Designing a minibinder against an RNA binding protein

The site on this RNA binding protein poses a mixed chemical problem. An exposed strand edge offers backbone groups that need hydrogen-bond partners, while the surface around it mingles greasy side chains with amides and charges. A binder has to cover the nonpolar parts without leaving the polar ones buried and unsatisfied. All structures here are computed models, and every binding outcome is a prediction drawn from them rather than a measurement.

Target sequence: MDILGYVVQQRVVINLKSGTAVMGVVTAKKRTFCIVRDAEVVEPGAHPVRADGEVLIERADIDYIQLPERR

Starting binder: SLKDLVDEVIEEVEEKEPKSKKELAEILAEVLKENGFNVTLNFFGDDGDEDFIIEVESEDLEDLSEEERKEILLAIHEAFHKARQILKKNQQ

Predicted starting complex, target first:
């Protein structure tokens, strides 16, 4: 089972291996990356920063995902 | 408090000395459950591939406000980040 298939079209927090977190809606999954819209980016020790447009996240960078609300 | 949650995760990680991301996720879930949350962990991948999804809800069946949910998500983010740094040091 592909982890991104579990969360497509849901609002999530994607925690990257770098320590950065991206909060938003996964709107698409591709072979090597996913697309997140309505995003906020959180660096360690910093306040969330809103990102306009789409954020592309490589699958290899994903550490784990938080699902903030069950749908 | 949520700050206490982060400290509790770190203390447990230092005591148990987890050796994998899966074990670390299980510690995080255990600490959250002890602090009054319902936690579901789902693991994805083969042979202990360390992708996982964590879901957190209040045990009291009370809906959390959007602000409270965000605070929990950020606390989990901080706790896991710090715990991963400890794990990296212990893998020497």
């Amino acid at each position: 089972m592909d982890i991104l298939g579990y969360v497509v079209q849901q609002r999530v927090v994607i925690n990257l291996k770098s320590g950065t977190a991206v909060m938003g809606v996964v709107t698409a999954k591709k072979r090597t990356f996913c697309i997140v819209r309505d995003a906020e980016v959180v660096e360690p020790g910093a306040h969330p920063v809103r990102a306009d447009g789409e954020v592309l996240i490589e699958r290899a960078d994903i550490d784990y995902i938080q699902l903030p609300e069950r749908r | 408090s949520l700050k206490d949650l982060v400290d509790e995760v770190i203390e447990e990680v230092e005591e148990k000395e987890p050796k994998s991301k899966k074990e670390l996720a299980e510690i995080l879930a255990e600490v959250l459950k002890e602090n009054g949350f319902n936690v579901t962990l789902n693991f994805f991948g083969d042979d202990g591939d360390e992708d996982f999804i964590i879901e957190v809800e209040s045990e009291d069946l009370e809906d959390l406000s959007e602000e409270e949910r965000k605070e929990i998500l950020l606390a989990i983010h901080e706790a896991f980040h710090k715990a991963r740094q400890i794990l990296k040091k212990n893998q020497q």

In the starting model, the binder's second strand pairs with the target's edge strand at I65 and L67. Binder F44 and I53 cover the target's helix around I3 and Y6, and the binder's fourth helix lies across the target's sheet. Binder K21 and R84 form salt bridges with target D63, and binder K70 forms one with target E40. Each candidate is built from and compared with the template, the best design so far.

Candidate 1. D to V at position 51, F to I at position 52 and E to K at position 57 in the binder are together predicted to weaken binding. In the template, F52 rests against target Y64 and pairs its backbone with I65, while the loop residues D51 and E57 only graze the target. The candidate has no reliable docked arrangement, so its contacts cannot be read. Losing an aromatic partner for Y64 is a plausible cause, but the mutations cannot be separated. The template stays.

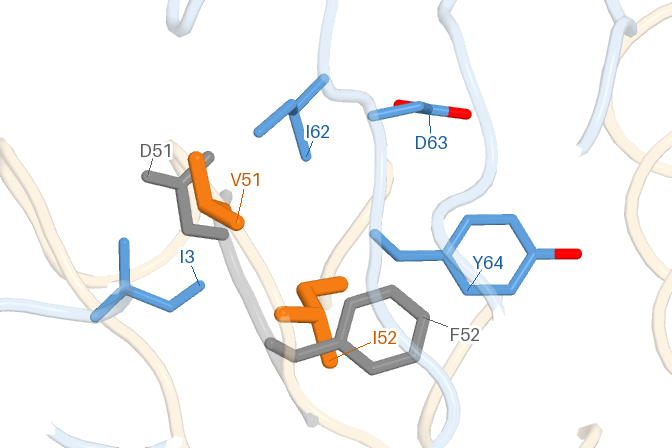
F to I at position 52 and D to V at position 51, with old side chains in gray, new ones in orange, and target I3, I62, D63 and Y64 in blue. The close-ups each come from a single predicted structure, whose polar contacts are dashed; some don't hold up in repeat predictions, and the text doesn't count them.

Candidate 2. F to Y at position 52 with K to F at position 70, against the template: far weaker predicted binding. Again the model settles on no trustworthy complex. Binder K70, in the fourth helix, lays its chain on target M23 and offers its charge to E40. Phenylalanine cannot form that salt bridge, which may matter, although the new hydroxyl at position 52 could also be responsible. Neither mutation is kept.

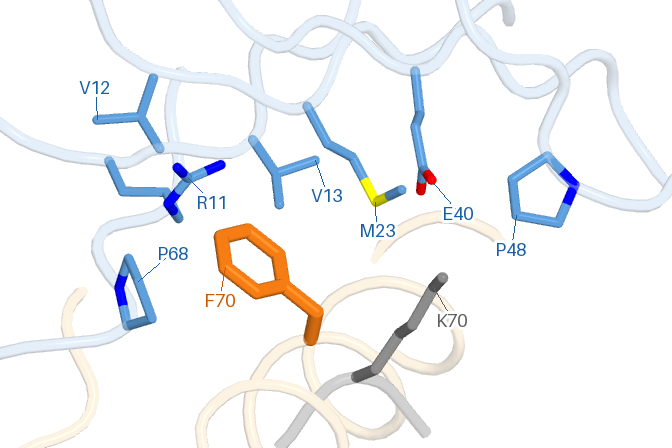
K to F at position 70, shown with target residues including V13, M23, E40 and P48.

Candidate 3. The mutations are E to L at position 34 and H to N at position 77, and the computed verdict is roughly neutral for binding. Position 34 makes no steady target contact with either residue. Binder H77, in the fourth helix, hydrogen bonds to the backbone of target G19 and sits against A21 and P44, whereas asparagine only brushes the area. The salt bridge from binder E55 to target R70 also goes. These losses cost little, suggesting that the histidine is dispensable, but the template stays.

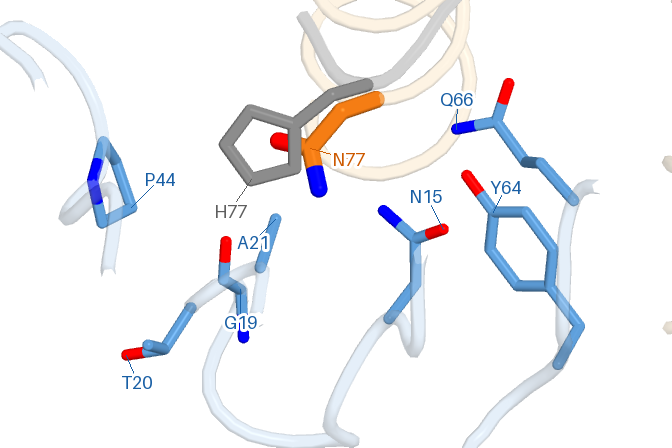
H to N at position 77, with target residues including N15, G19, A21, P44 and Q66.

Candidate 4. T to E at position 40 and E to N at position 57 seem to leave predicted affinity about intact. Both sit at the rim, in the binder's first strand and a loop. The threonine's faint contact with target R70 disappears, and the asparagine skims only R70, where the glutamate also skimmed P68 and E69. Binder E55 again loses its salt bridge with little consequence, as may happen with an exposed ion pair. Neither mutation is carried forward.

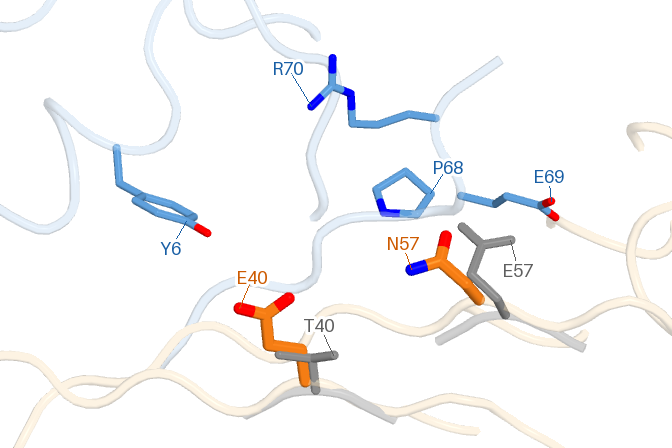
E to N at position 57 and T to E at position 40, near target Y6, P68, E69 and R70.

Candidate 5. I to Y at position 53 with K to Y at position 70 destabilizes the modelled complex. No dependable binding geometry emerges. Binder I53, on the pairing strand, nestles among target I3, Y6 and L67, where tyrosine may be too bulky. This candidate also removes the lysine that serves target E40, so either mutation could explain the result. The template is unchanged.

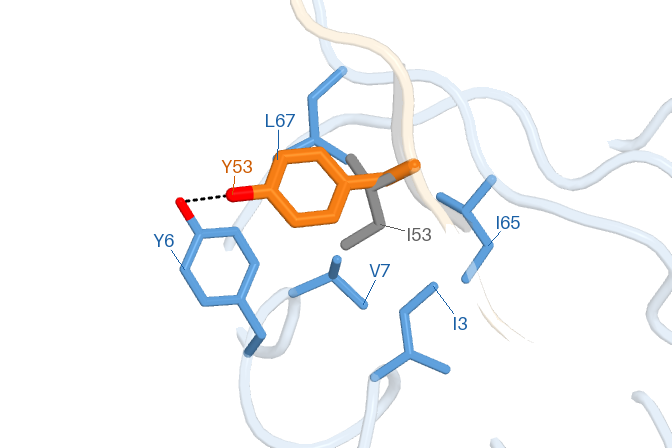
I to Y at position 53, with target I3, Y6, V7, I65 and L67.

Candidate 6. I to V at position 53 and H to S at position 77 in the binder are predicted to strengthen binding. Valine keeps the contacts with target I3, Y6 and L67 and adds V7 and I65. Serine gives up the histidine's contacts and instead hydrogen bonds to target N15 and Q66, amides well suited to a small hydroxyl. Elsewhere, binder N42 and E55 gain contacts with target Y6, and binder L74 meets M23. Smaller side chains may let the surfaces seat more closely, though neither mutation is tested alone. This becomes the template.

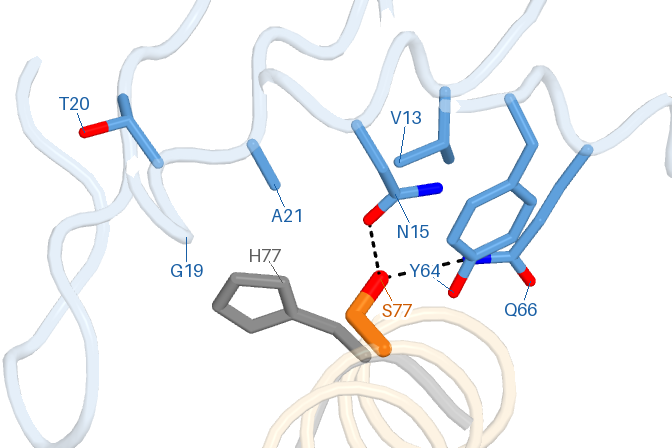
H to S at position 77, with target residues including N15, G19, A21 and Q66.

Candidate 7. Compared with the template, V to I at position 56 with S to P at position 58 gives stronger predicted binding. Isoleucine, on the pairing strand, keeps the backbone hydrogen bond to target L67 and now reaches Q66, while binder N42 settles against target Y6. Position 58, in the third helix, has no steady contact before or after, so any benefit from proline probably comes through stiffening the binder. Both mutations are carried forward.

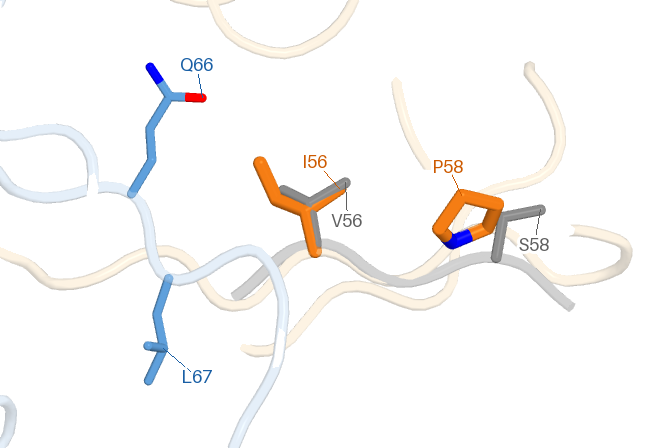
V to I at position 56 and S to P at position 58, with target Q66 and L67.

Candidate 8. The single mutation is I to Y at position 54, and the prediction is that it destabilizes binding. Like isoleucine, tyrosine lies against target Y64 and Q66 and keeps the backbone pairing with I65 and L67. The differences lie nearby: binder V53 trades target V7 and L67 for I65, N42 loses its packing against target Y6, and L73 gains packing against target Q66. The large ring may shift how the strand seats. Isoleucine stays.

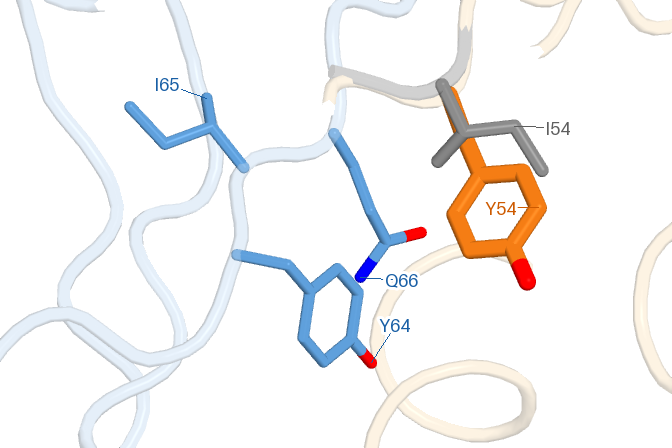
I to Y at position 54, with target Y64, I65 and Q66.

Candidate 9. D to P at position 51 seems to enhance predicted affinity. The aspartate, in the loop before the pairing strand, hardly reaches target I3, I62 and D63, whereas proline sits against I3. Binder L61, L73 and H81 also gain packing on target P68, Q66 and P44 respectively, while V53 loses V7. The gain belongs to this mutation, probably because proline supplies a nonpolar surface, restrains the loop and removes a negative charge near D63. It joins the template.

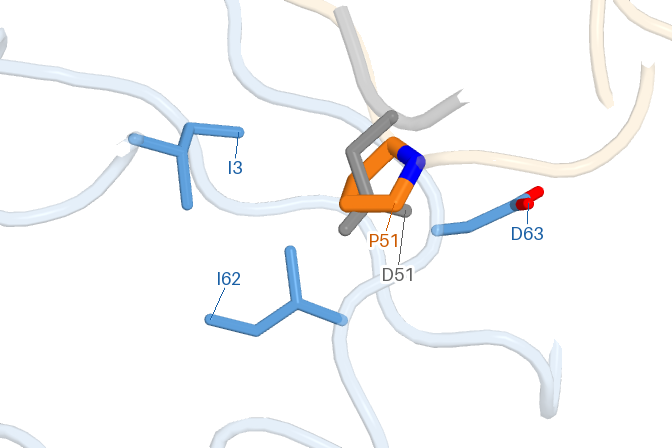
D to P at position 51, with target I3, I62 and D63.

Candidate 10. The computed outcome of G to D at position 48 with S to N at position 77 is a less stable complex. Asparagine still hydrogen bonds to target N15 and adds the G19 backbone, but it loses the serine's bond to Q66, and binder H81 leaves target P44. Serine may fit this polar spot better. Position 48 has no steady target contact, but replacing a loop glycine could strain the binder, so the cause is uncertain. The template stays.

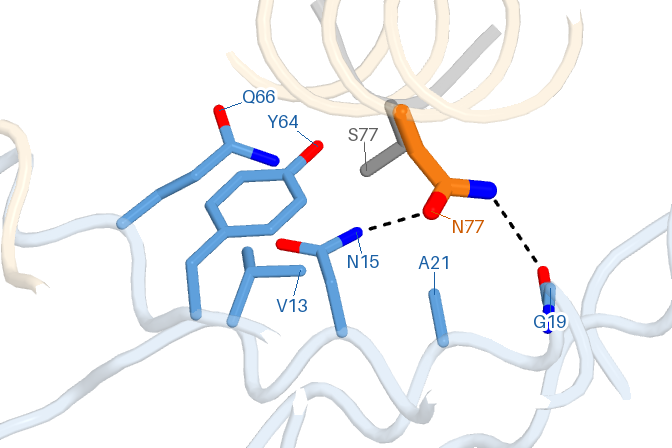
S to N at position 77, with target residues including N15, G19 and Q66.

Candidate 11. H to F at position 81 in the binder is predicted to leave binding about as it is. Phenylalanine, in the fourth helix, keeps the histidine's contact with target P44 and extends to G19. The extra coverage brings no clear gain, perhaps because either ring serves at this edge of the site. The mutation is not adopted.

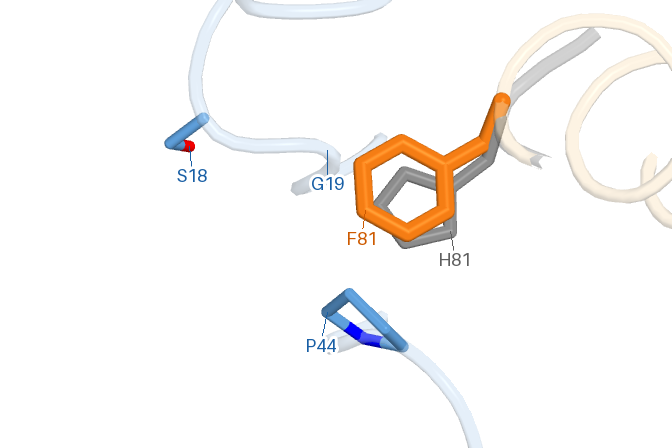
H to F at position 81, with target S18, G19 and P44.

Candidate 12. V to I at position 53 with H to F at position 81, set against the template: about equivalent in predicted binding. Isoleucine touches the same target I3, Y6 and L67 as valine, and F81 again covers G19 and P44. Binder E55 regains its salt bridge to target R70, while N42 loses its hydrogen bond to target Y6. Since F81 alone is neutral, position 53 appears to accept either branched residue, which hints that serine mattered more in candidate 6. The template is retained.

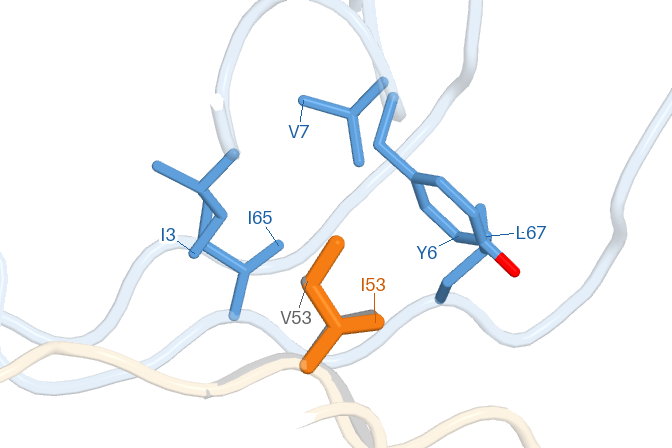
V to I at position 53, with target I3, Y6, V7, I65 and L67.

Candidate 13. The mutations are F to Y at position 37, I to A at position 54 and H to F at position 81, and the predicted effect on binding is strongly destabilizing. Alanine keeps the strand pairing and the contact with target Y64 but no longer reaches Q66. Binder F44 loses target D2 and I3, N42 loses its hydrogen bond to Y6, and F81 sits on target S18 and G19 instead of P44. A cavity at position 54 is the likeliest cause, although position 37, which has no steady target contact, could affect the fold. None is kept.

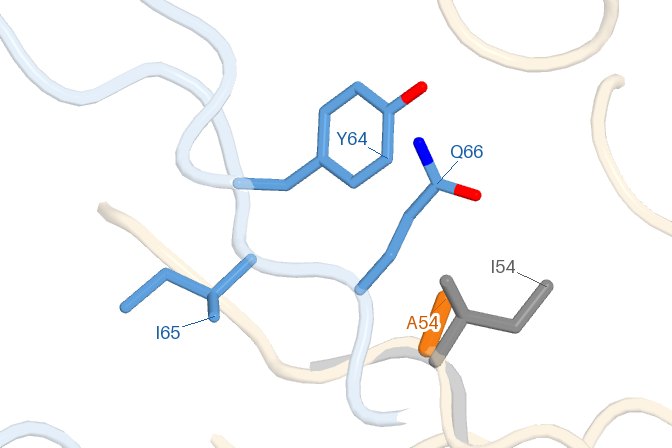
I to A at position 54, with target Y64, I65 and Q66.

Candidate 14. L to F at position 73, H to F at position 81 and N to L at position 90 seem to enhance modelled affinity. F73, in the fourth helix, keeps the leucine's packing on target V13, Q66 and P68 and its backbone hydrogen bond to Q66. F81 adds G19, and position 90 stays clear of the target. Meanwhile binder E55 and I56 lose hydrogen bonds to target Y6 and L67, and L61 leaves P68. The contacts do not explain the improvement. All three mutations enter the template.

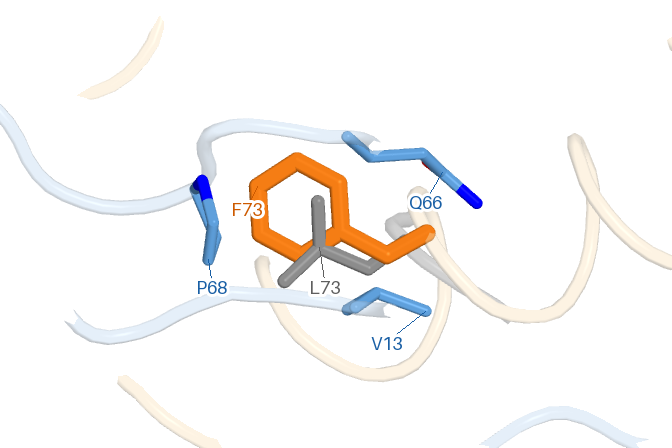
L to F at position 73, with target V13, Q66 and P68.

Candidate 15. P to D at position 51 with L to F at position 74 destabilizes the predicted complex. Aspartate gives up the proline's packing on target I3, undoing the gain of candidate 9. Phenylalanine spreads from target V42 onto A21, M23 and P48, but its binder neighbor F73 loses target V13. The reversion may account for the decline, so the larger ring cannot be judged alone. The template stays.

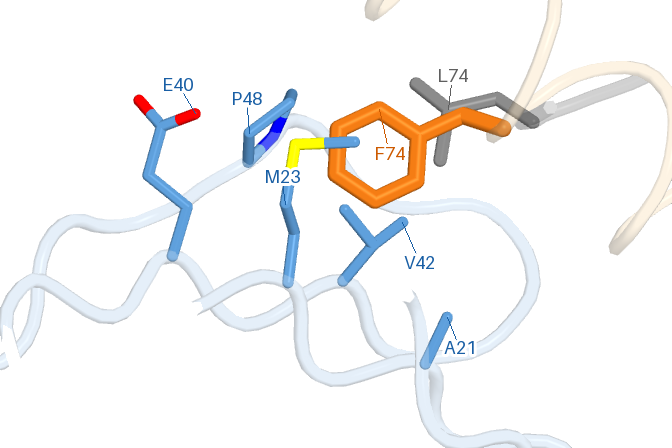
L to F at position 74, with target A21, M23, E40, V42 and P48.

Candidate 16. F to L at position 73 and F to W at position 80 in the binder are predicted to strengthen binding. Leucine keeps target V13, P68 and the backbone hydrogen bond to Q66, but not the packing on Q66. Tryptophan, in the same helix, still lies against target Y64 and adds a hydrogen bond to D63, which phenylalanine cannot donate. Binder E55 and I56 recover their hydrogen bonds to target Y6 and L67. The indole is an attractive explanation, but the mutations share the credit. Both are kept.

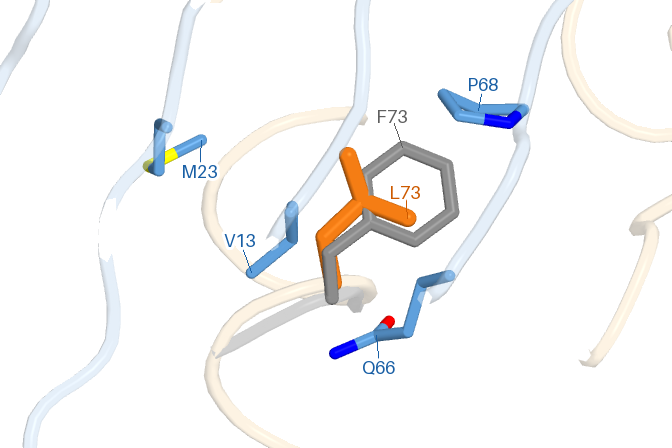
F to L at position 73, with target V13, M23, Q66 and P68.

Candidate 16 is the best design overall, with a confidently modelled interface and far better predicted binding than the start. It differs from the start by carrying P51, V53, I56, P58, S77, W80, F81 and L90.

Final binder: SLKDLVDEVIEEVEEKEPKSKKELAEILAEVLKENGFNVTLNFFGDDGDEPFVIEIEPEDLEDLSEEERKEILLAISEAWFKARQILKKLQQ

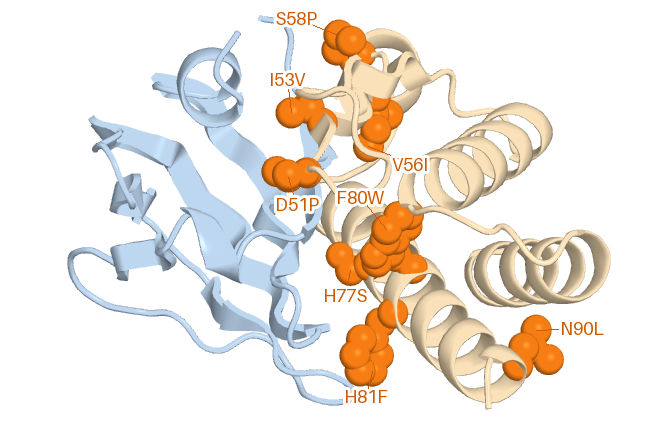
The final complex, with the target in pale blue, the binder in pale orange, and side chains that differ from the start as orange spheres.

Against this target, the predictions favor a binder strand that pairs with target I65 and L67 through positions 52, 54 and 56. Binder position 54 needs a medium, branched side chain over target Y64 and Q66: tyrosine does worse than isoleucine, and alanine appears in a far worse candidate. The nonpolar patch at target I3, Y6 and L67 suits valine or isoleucine at binder position 53, flanked by F44 and by proline rather than aspartate at position 51.

Along the binder's helix, the predictions favor hydrophobic residues at positions 73 and 74, a small hydroxyl at 77 for target N15 and Q66, and a ring at 80 for target Y64, apparently best with a donor for D63. Binder K21 and R84 supply positive charge for D63 in the final model. Binder F52 and K70 are worth keeping, since every candidate that replaces either loses a reliable complex, though always alongside other mutations. So does the candidate with tyrosine at position 53. Added contact at position 81 or a salt bridge to target R70 brings little predicted benefit by itself.